Remodelling a nanobody interface against a DUF3240 domain

The starting design was a nanobody modelled with all three binding loops against a helical surface of a DUF3240 domain-containing protein from Marinicella. All structures and outcomes described here were computed rather than measured, with each design judged at its predicted interface.

Target sequence: MNDPQLLTIIIPLSMKNTLVDVLMAYQDISGFTMTKVAGFSRRHSQYNIKEQVAGYQNFFRIEVALSRVQVKPLLQHLCQFKDRFPLRYWLLPLTDTGVIDPDSDCQAMDQDLPQSEDHHITKDSN

Starting nanobody sequence: QVQLVESGGGLVQVGGSLRLSCVVSGSISIIPLLGWYRQAPGKRREMVADISRDGDIRYAGSVKGRFTISRDNAKKTSYLQMNNVKPEDTGVYYCRLYAARSYWGQGTQVTVSS

The predicted pose of the binder on its target:
Amino acid sequence: MNDPQLLTIIIPLSMKNTLVDVLMAYQDISGFTMTKVAGFSRRHSQYNIKEQVAGYQNFFRIEVALSRVQVKPLLQHLCQFKDRFPLRYWLLPLTDTGVIDPDSDCQAMDQDLPQSEDHHITKDSN
Amino acid sequence: QVQLVESGGGLVQVGGSLRLSCVVSGSISIIPLLGWYRQAPGKRREMVADISRDGDIRYAGSVKGRFTISRDNAKKTSYLQMNNVKPEDTGVYYCRLYAARSYWGQGTQVTVSS
Repeated sequence: MNDPQLLTIIIPLSMKNTLVDVLMAYQDISGFTMTKVAGFSRRHSQYNIKEQVAGYQNFFRIEVALSRVQVKPLLQHLCQFKDRFPLRYWLLPLTDTGVIDPDSDCQAMDQDLPQSEDHHITKDSN
Repeated sequence: QVQLVESGGGLVQVGGSLRLSCVVSGSISIIPLLGWYRQAPGKRREMVADISRDGDIRYAGSVKGRFTISRDNAKKTSYLQMNNVKPEDTGVYYCRLYAARSYWGQGTQVTVSS
């Protein structure tokens, strides 16, 4: 994955299943994770009666690891919801991302770790 | 390769009722969010109602209490029950599917006459 990014998406609780269904149908991402979160907003007109009493809102946070070039197409795709519910997002660059599975070369991973200098245990002694 | 087909439109008298149907066909197994939009002549297309797979529903303020949206997930069908219709309900009603992309039906005409 070139230039990996973490796209974080914050949505209302009521839209969790809808967005999950849409993301599962979106073929150009490998997957996503989600977490229920609580947040505060100073804009009281966005609170329902329950939230006005509690002083916070509940949301779902969805995280997608993807390449930089995949970000704009996915955001454009999510624009289909612009008039249905608010969708907050941000991007964080990732140093690296990957999957450890039976095909992984774990010896190469030790050599590829971000370090300023090679250790004496590397496979090459140039 | 996903198609939406609306049916059930027609002429209805003020105060009457009409039921619209939208059938989703093609290579799609999960139907996330189905919506109904309408467009009157000279006006922008506007949201009327939508319903998620798990039954979360939204209505436009102008139809709340008069229209009822429902869906049958096994039949991949959404229904819009229009009760106590008004002249301002006249327009072309479009089904919309929010999925891997947004899909639209061809529309069905609803005309409310006095």

Residues are numbered sequentially along each chain, not by an antibody scheme. In CDR1, Ile30, Pro32 and Leu33 lay over target Thr18, Asp21, Val22 and Arg84. CDR2 supplied charges: Asp50 and Asp56 formed salt bridges with target Arg84, Arg53 paired with target Asp21, and Asp54 hydrogen-bonded to target Asn17. In CDR3, Tyr98 rested on target Gln80 and Phe81, while the backbones of Ala99 and Ala100 bonded to target Gln80 and His77. Each design made replacements in the running best, initially this nanobody, and was compared with it.

The first design, R53L, A100R and S102N, was far less likely to bind, by the model. No reliable pose emerged. Leucine could not keep the Arg53 salt bridge to target Asp21, a plausible cost, although the two CDR3 replacements may have contributed.

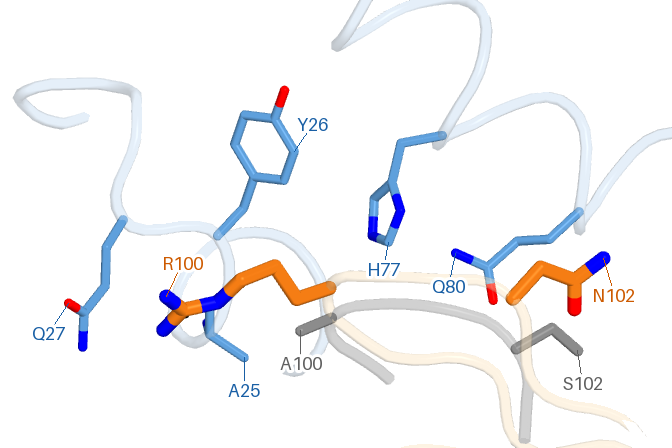
A100R and S102N near target Ala25, His77 and Gln80, with old side chains in gray, new ones in orange and target residues in blue. Only one of the repeated predictions is pictured each time, with dashes for its possible hydrogen bonds; some don't hold up in repeat predictions, and the text doesn't count them.

With L33M, S52T and R58N, the model found binding far more likely. Met33 kept the contacts of leucine and also reached target Phe81, while Thr52 grazed more of the target than serine had. Asn58 gave up a hydrogen bond to the backbone of target Asp83 but removed a positive charge beside target Arg84, probably relieving repulsion. Framework residues Tyr37 and Met47 also engaged target Asp83. All three replacements entered the running best, their separate contributions unresolved.

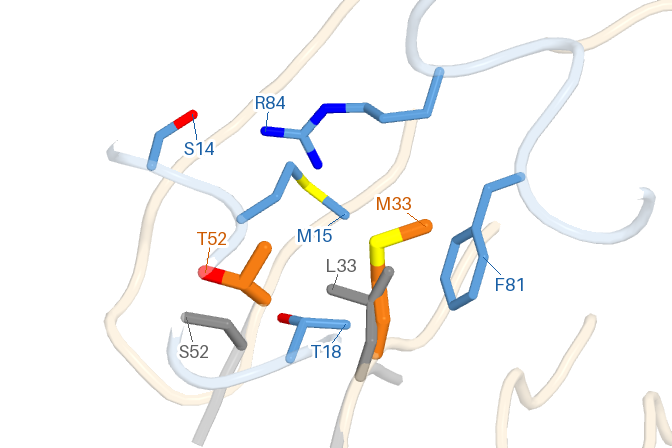
L33M and S52T beside target Met15, Thr18, Phe81 and Arg84.

D50N and Y98W together made binding much less likely in the model, which could not place the nanobody with confidence. Asparagine lacks the charge that paired Asp50 with target Arg84, and tryptophan may have fitted poorly where Tyr98 lay on target Gln80 and Phe81.

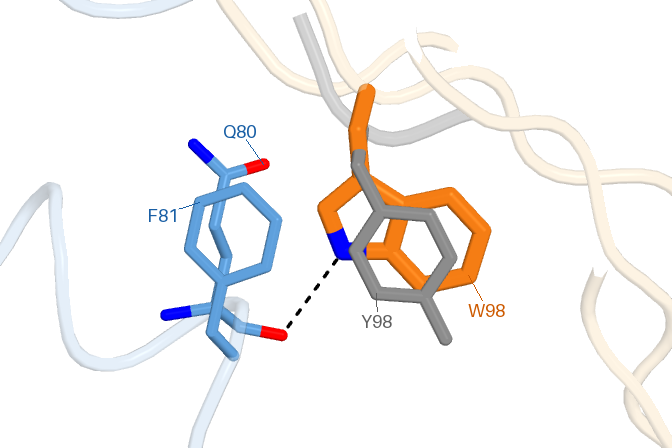
Y98W beside target Gln80 and Phe81.

For D50S, T52N and R96H, the predicted chance of binding fell steeply. The pose was uncertain. Serine again removed the acid facing target Arg84, histidine shortened the CDR3 side chain lying against target Gln80, and asparagine altered a position that made only light contact.

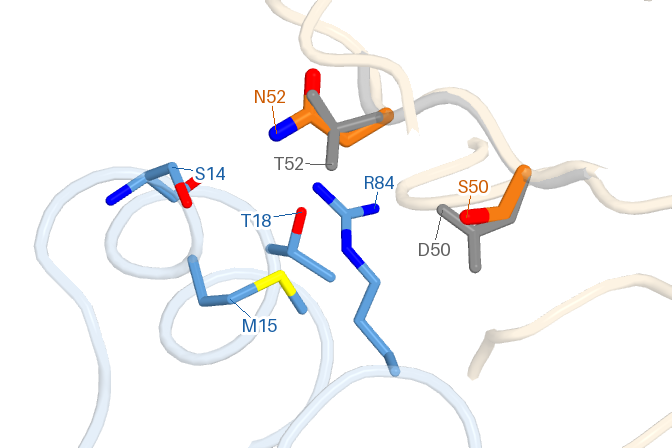
T52N and D50S, laid onto the earlier pose, near target Met15, Thr18 and Arg84.

The CDR3 replacements R96K, Y98E and A99G gave a design the model considered far less likely to bind. It had no dependable pose. Glutamate put a charge in place of the ring against target Phe81, and glycine may have loosened the backbone that bonded to target Gln80.

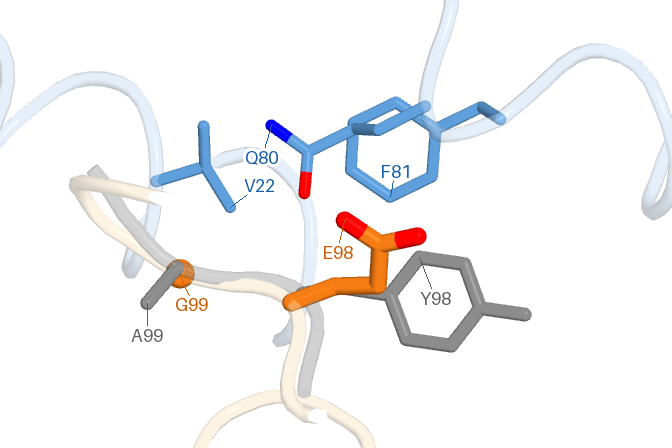
A99G and Y98E near target Val22, Gln80 and Phe81.

Next came M33A, N58Y and A99H, with a much lower modelled likelihood of binding. The arrangement was unresolved. Alanine is probably too short to reproduce the packing of Met33 on target Thr18, Phe81 and Arg84, though the larger rings at binder positions 58 and 99 could also have mattered.

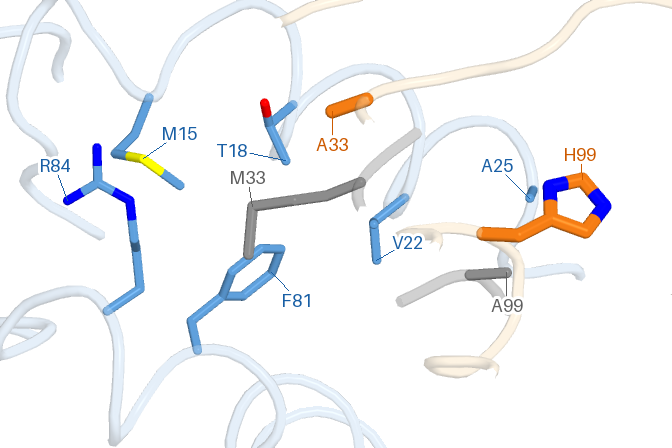
M33A and A99H near target Thr18, Val22, Ala25, Phe81 and Arg84.

A design carrying R96T, Y98H and A99I was, by the model, much less likely to bind. No convincing complex formed. All three original residues had contacted target Gln80, so shortening two side chains and branching the third may have disrupted that patch.

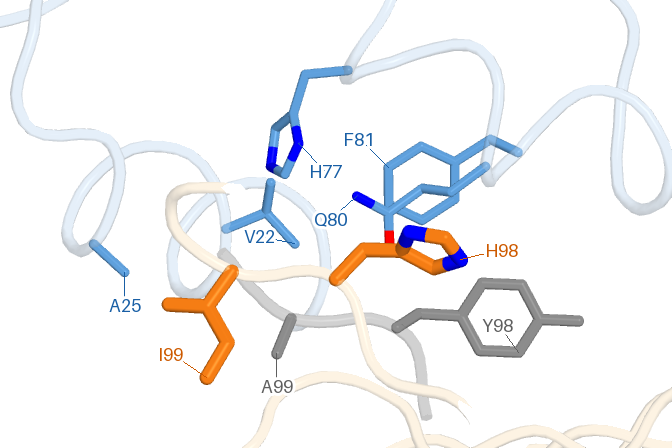
A99I and Y98H near target Val22, Gln80 and Phe81.

After I30K, P32N and D50Y, binding became far less likely in the prediction. The nanobody had no settled position. Ile30 had packed on target Asp21, and Pro32 on target Thr18, Asp21 and Val22. Polar substitutes presumably weakened this packing, while tyrosine removed a salt bridge to target Arg84.

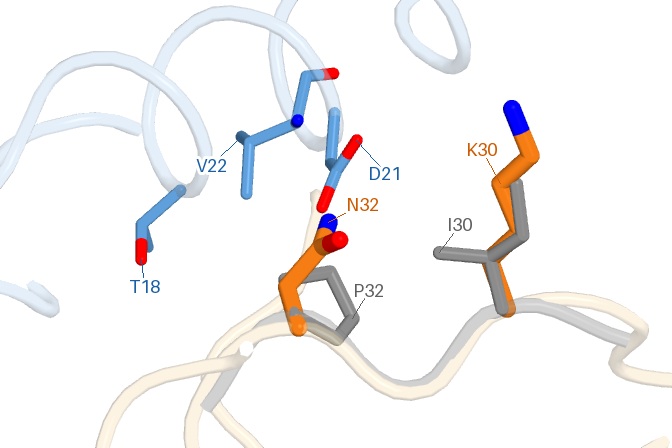
P32N and I30K, laid onto the earlier pose, beside target Thr18, Asp21 and Val22.

The model rated R53Y, R101K and S102A as much less likely to bind. It offered no trustworthy pose. Arg101 and Ser102 had only brushed the target, which makes loss of the Arg53 charge opposite target Asp21 the likeliest explanation.

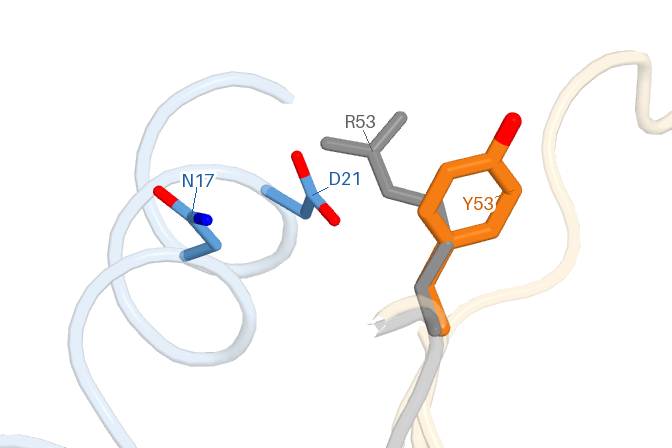
R53Y, laid onto the earlier pose, beside target Asn17 and Asp21.

R53K, A99F and R101Q produced a design more likely to bind, by the model. Lys53 preserved the salt bridge to target Asp21, and Gln101, like arginine, only skimmed target His77 and Gln80. Phe99 retained the backbone bond to target Gln80 and added nonpolar packing on target Ala25, a possible source of the gain. All three were carried forward.

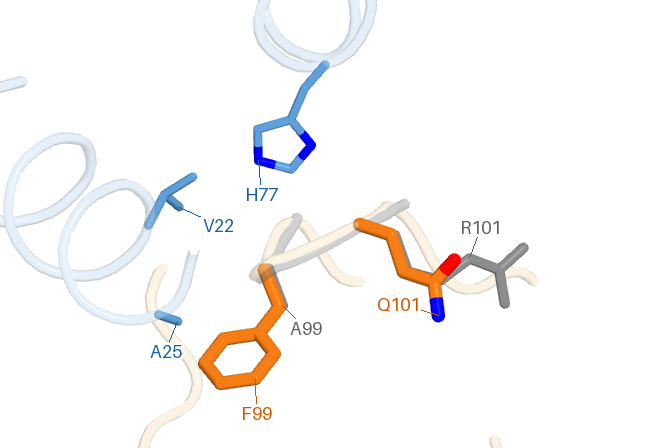
A99F and R101Q near target Val22, Ala25 and His77.

With N58Y and A100R, the predicted likelihood of binding declined. Tyr58 still lay against target Arg84, and Arg100 kept the contacts of alanine while adding a hydrogen bond to the backbone of target Ala25. Further contacts appeared elsewhere, so the interface did not explain the decline, and the running best stood.

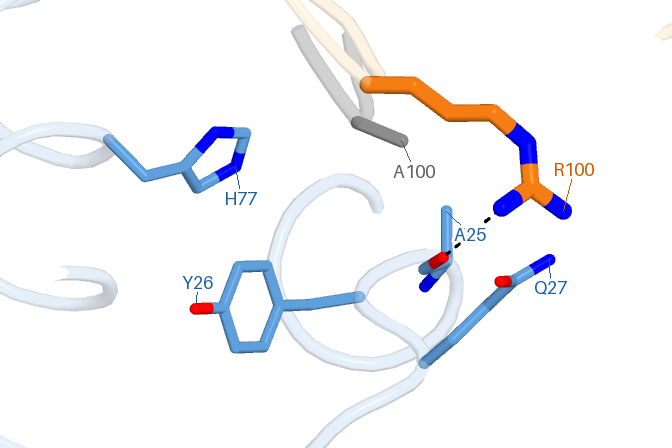
A100R near target Ala25, Tyr26, Gln27 and His77.

T52S and Q101R, both reversions, left the nanobody far less likely to bind in the model. Ser52 grazed only target Thr18, whereas threonine had also reached Met15 and Arg84, and binder Met33 shifted its packing from target Arg84 to Met15. Arg101 touched the same residues as glutamine. The threonine methyl may support local packing, but these small shifts hardly accounted for so large a loss.

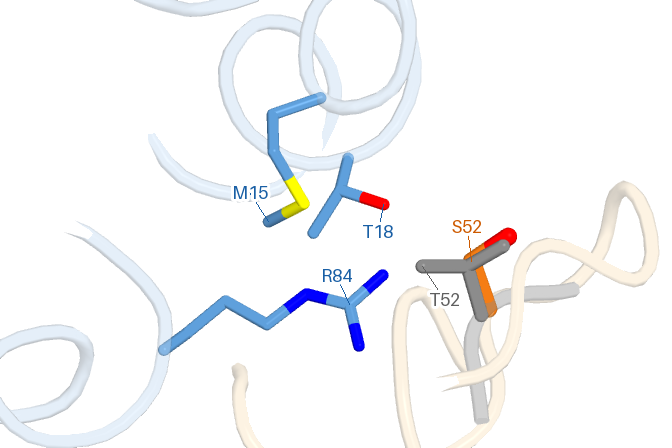
T52S beside target Met15, Thr18 and Arg84.

The combination D50I, F99I and Q101L sharply lowered the modelled chance of binding. No pose could be assigned confidently. Isoleucine offered no charge to target Arg84 at binder position 50, and at 99 it may have lacked the shape with which phenylalanine covered target Ala25.

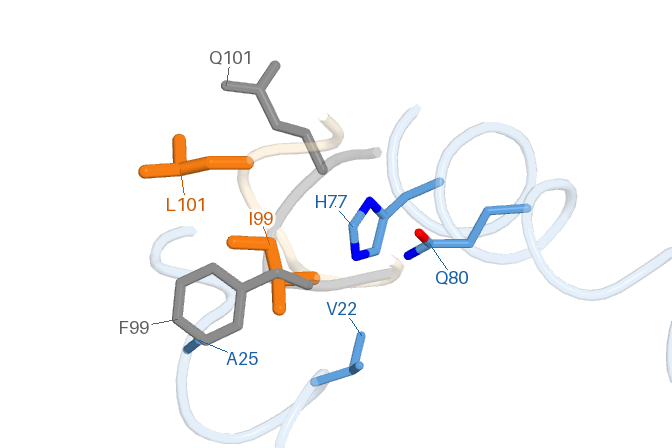
F99I and Q101L, laid onto the earlier pose, near target Ala25, His77 and Gln80.

D50N, D56S and Y98F yielded a design predicted to be far less likely to bind. Phe98 kept the packing on target Gln80 and Phe81, although binder Ala100 lost its packing on target Ala25. Asn50 and Ser56 both hydrogen-bonded to target Arg84, but the salt bridges were gone, suggesting that neutral partners were poor substitutes for acids here.

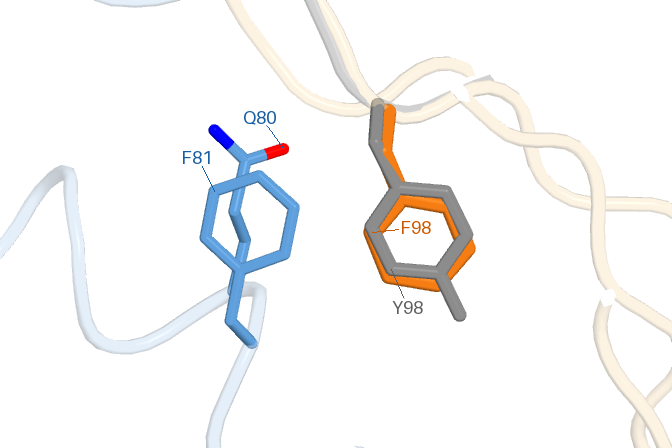
Y98F beside target Gln80 and Phe81.

I31L and A100T made binding more likely, according to the model. Neither residue at binder position 31 held a steady contact, and Thr100 only brushed target Ala25 and His77, losing the backbone bond to the latter. Meanwhile Pro32 gained a backbone hydrogen bond to target Thr18, and Met33 moved from target Thr18 to Met15. The benefit may have come indirectly, through CDR1 settling differently. Both replacements joined the running best.

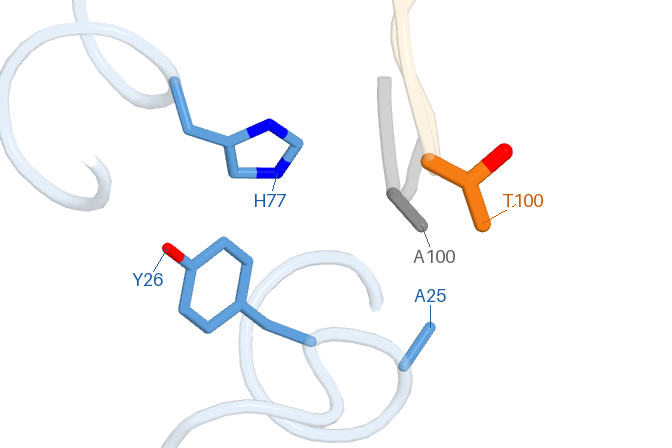
A100T near target Ala25, Tyr26 and His77.

For I30T, D56N and N58R, the model judged binding much less likely. Thr30 added a hydrogen bond to target Asp21, but Asn56 traded its salt bridge with target Arg84 for hydrogen bonds. Arg58 regained the bond to the backbone of target Asp83 while returning positive charge beside Arg84. The framework contacts with target Asp83 and the packing of Arg96 on target Gln80 disappeared. Poorer charge matching probably outweighed the new bonds.

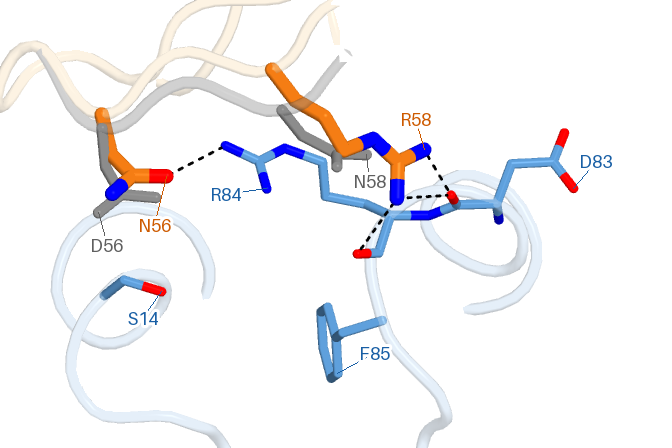
N58R and D56N near target Ser14, Asp83 and Arg84.

Introducing I57D, R96N and F99T brought a large drop in the predicted likelihood of binding. The pose became unreliable. Ile57 had been marginal to the interface, but Arg96 had packed on target Gln80 and bonded to its backbone, and Phe99 had covered target Ala25. The shorter polar replacements probably could not do the same.

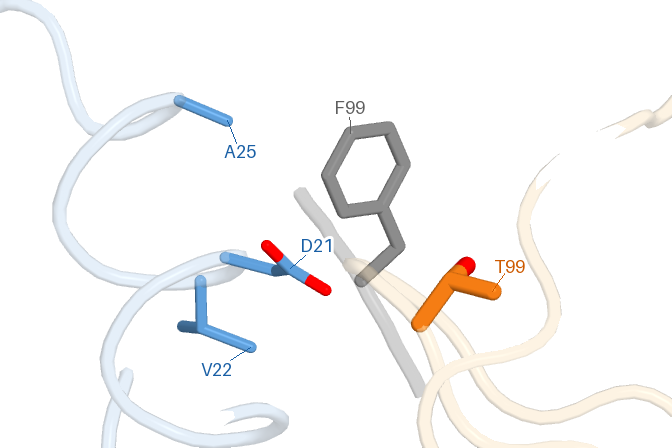
F99T near target Asp21, Val22 and Ala25.

The design with D56G and F99R was far less likely to bind, by the model. It lacked a well-defined pose. Glycine removed both a salt bridge to target Arg84 and packing on target Ser14, while arginine brought charge to the nonpolar contact with target Ala25.

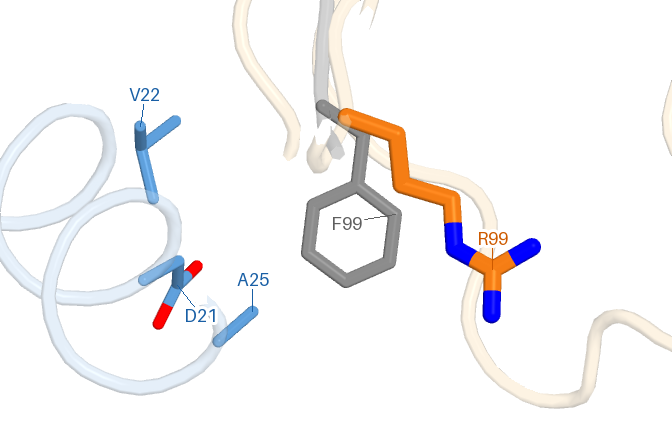
F99R near target Asp21, Val22 and Ala25.

The best design overall therefore carried I31L, L33M, S52T, R53K, R58N, A99F, A100T and R101Q. By the model, it was far more likely to bind than the start, and its interface was confidently predicted.

Final nanobody sequence: QVQLVESGGGLVQVGGSLRLSCVVSGSISILPMLGWYRQAPGKRREMVADITKDGDINYAGSVKGRFTISRDNAKKTSYLQMNNVKPEDTGVYYCRLYFTQSYWGQGTQVTVSS

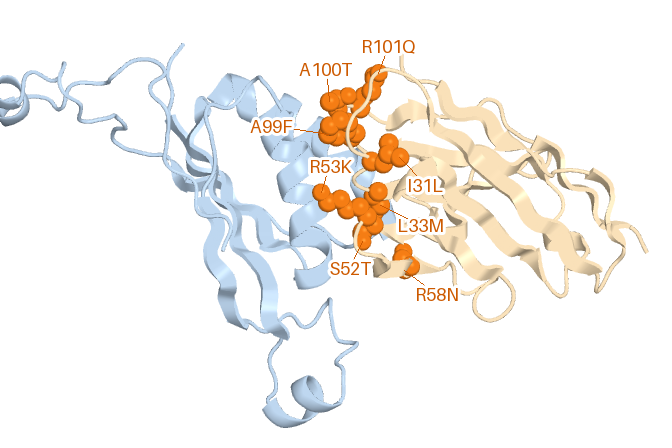
The whole final complex, with the target pale blue, the binder pale orange and side chains differing from the start shown as orange spheres.

Because replacements always came in groups, the preferences of this target are inferences. The predictions favored acids at binder positions 50 and 56 around target Arg84, a small neutral residue such as Asn58 beside them, and lysine or arginine at 53 opposite target Asp21. They favored nonpolar packing from Ile30, Pro32 and Met33 across target Met15, Thr18, Asp21, Val22 and Phe81, with Thr52 nearby and framework Tyr37 and Met47 against target Asp83. In CDR3, they favored the long side chain of Arg96 at target Gln80, Tyr98 over target Gln80 and Phe81, and Phe99 on target Ala25. They weighed against neutralizing the salt bridges even when hydrogen bonds remained, placing positive charge beside target Arg84, and putting polar or charged side chains in place of the packing residues at 32 and 99.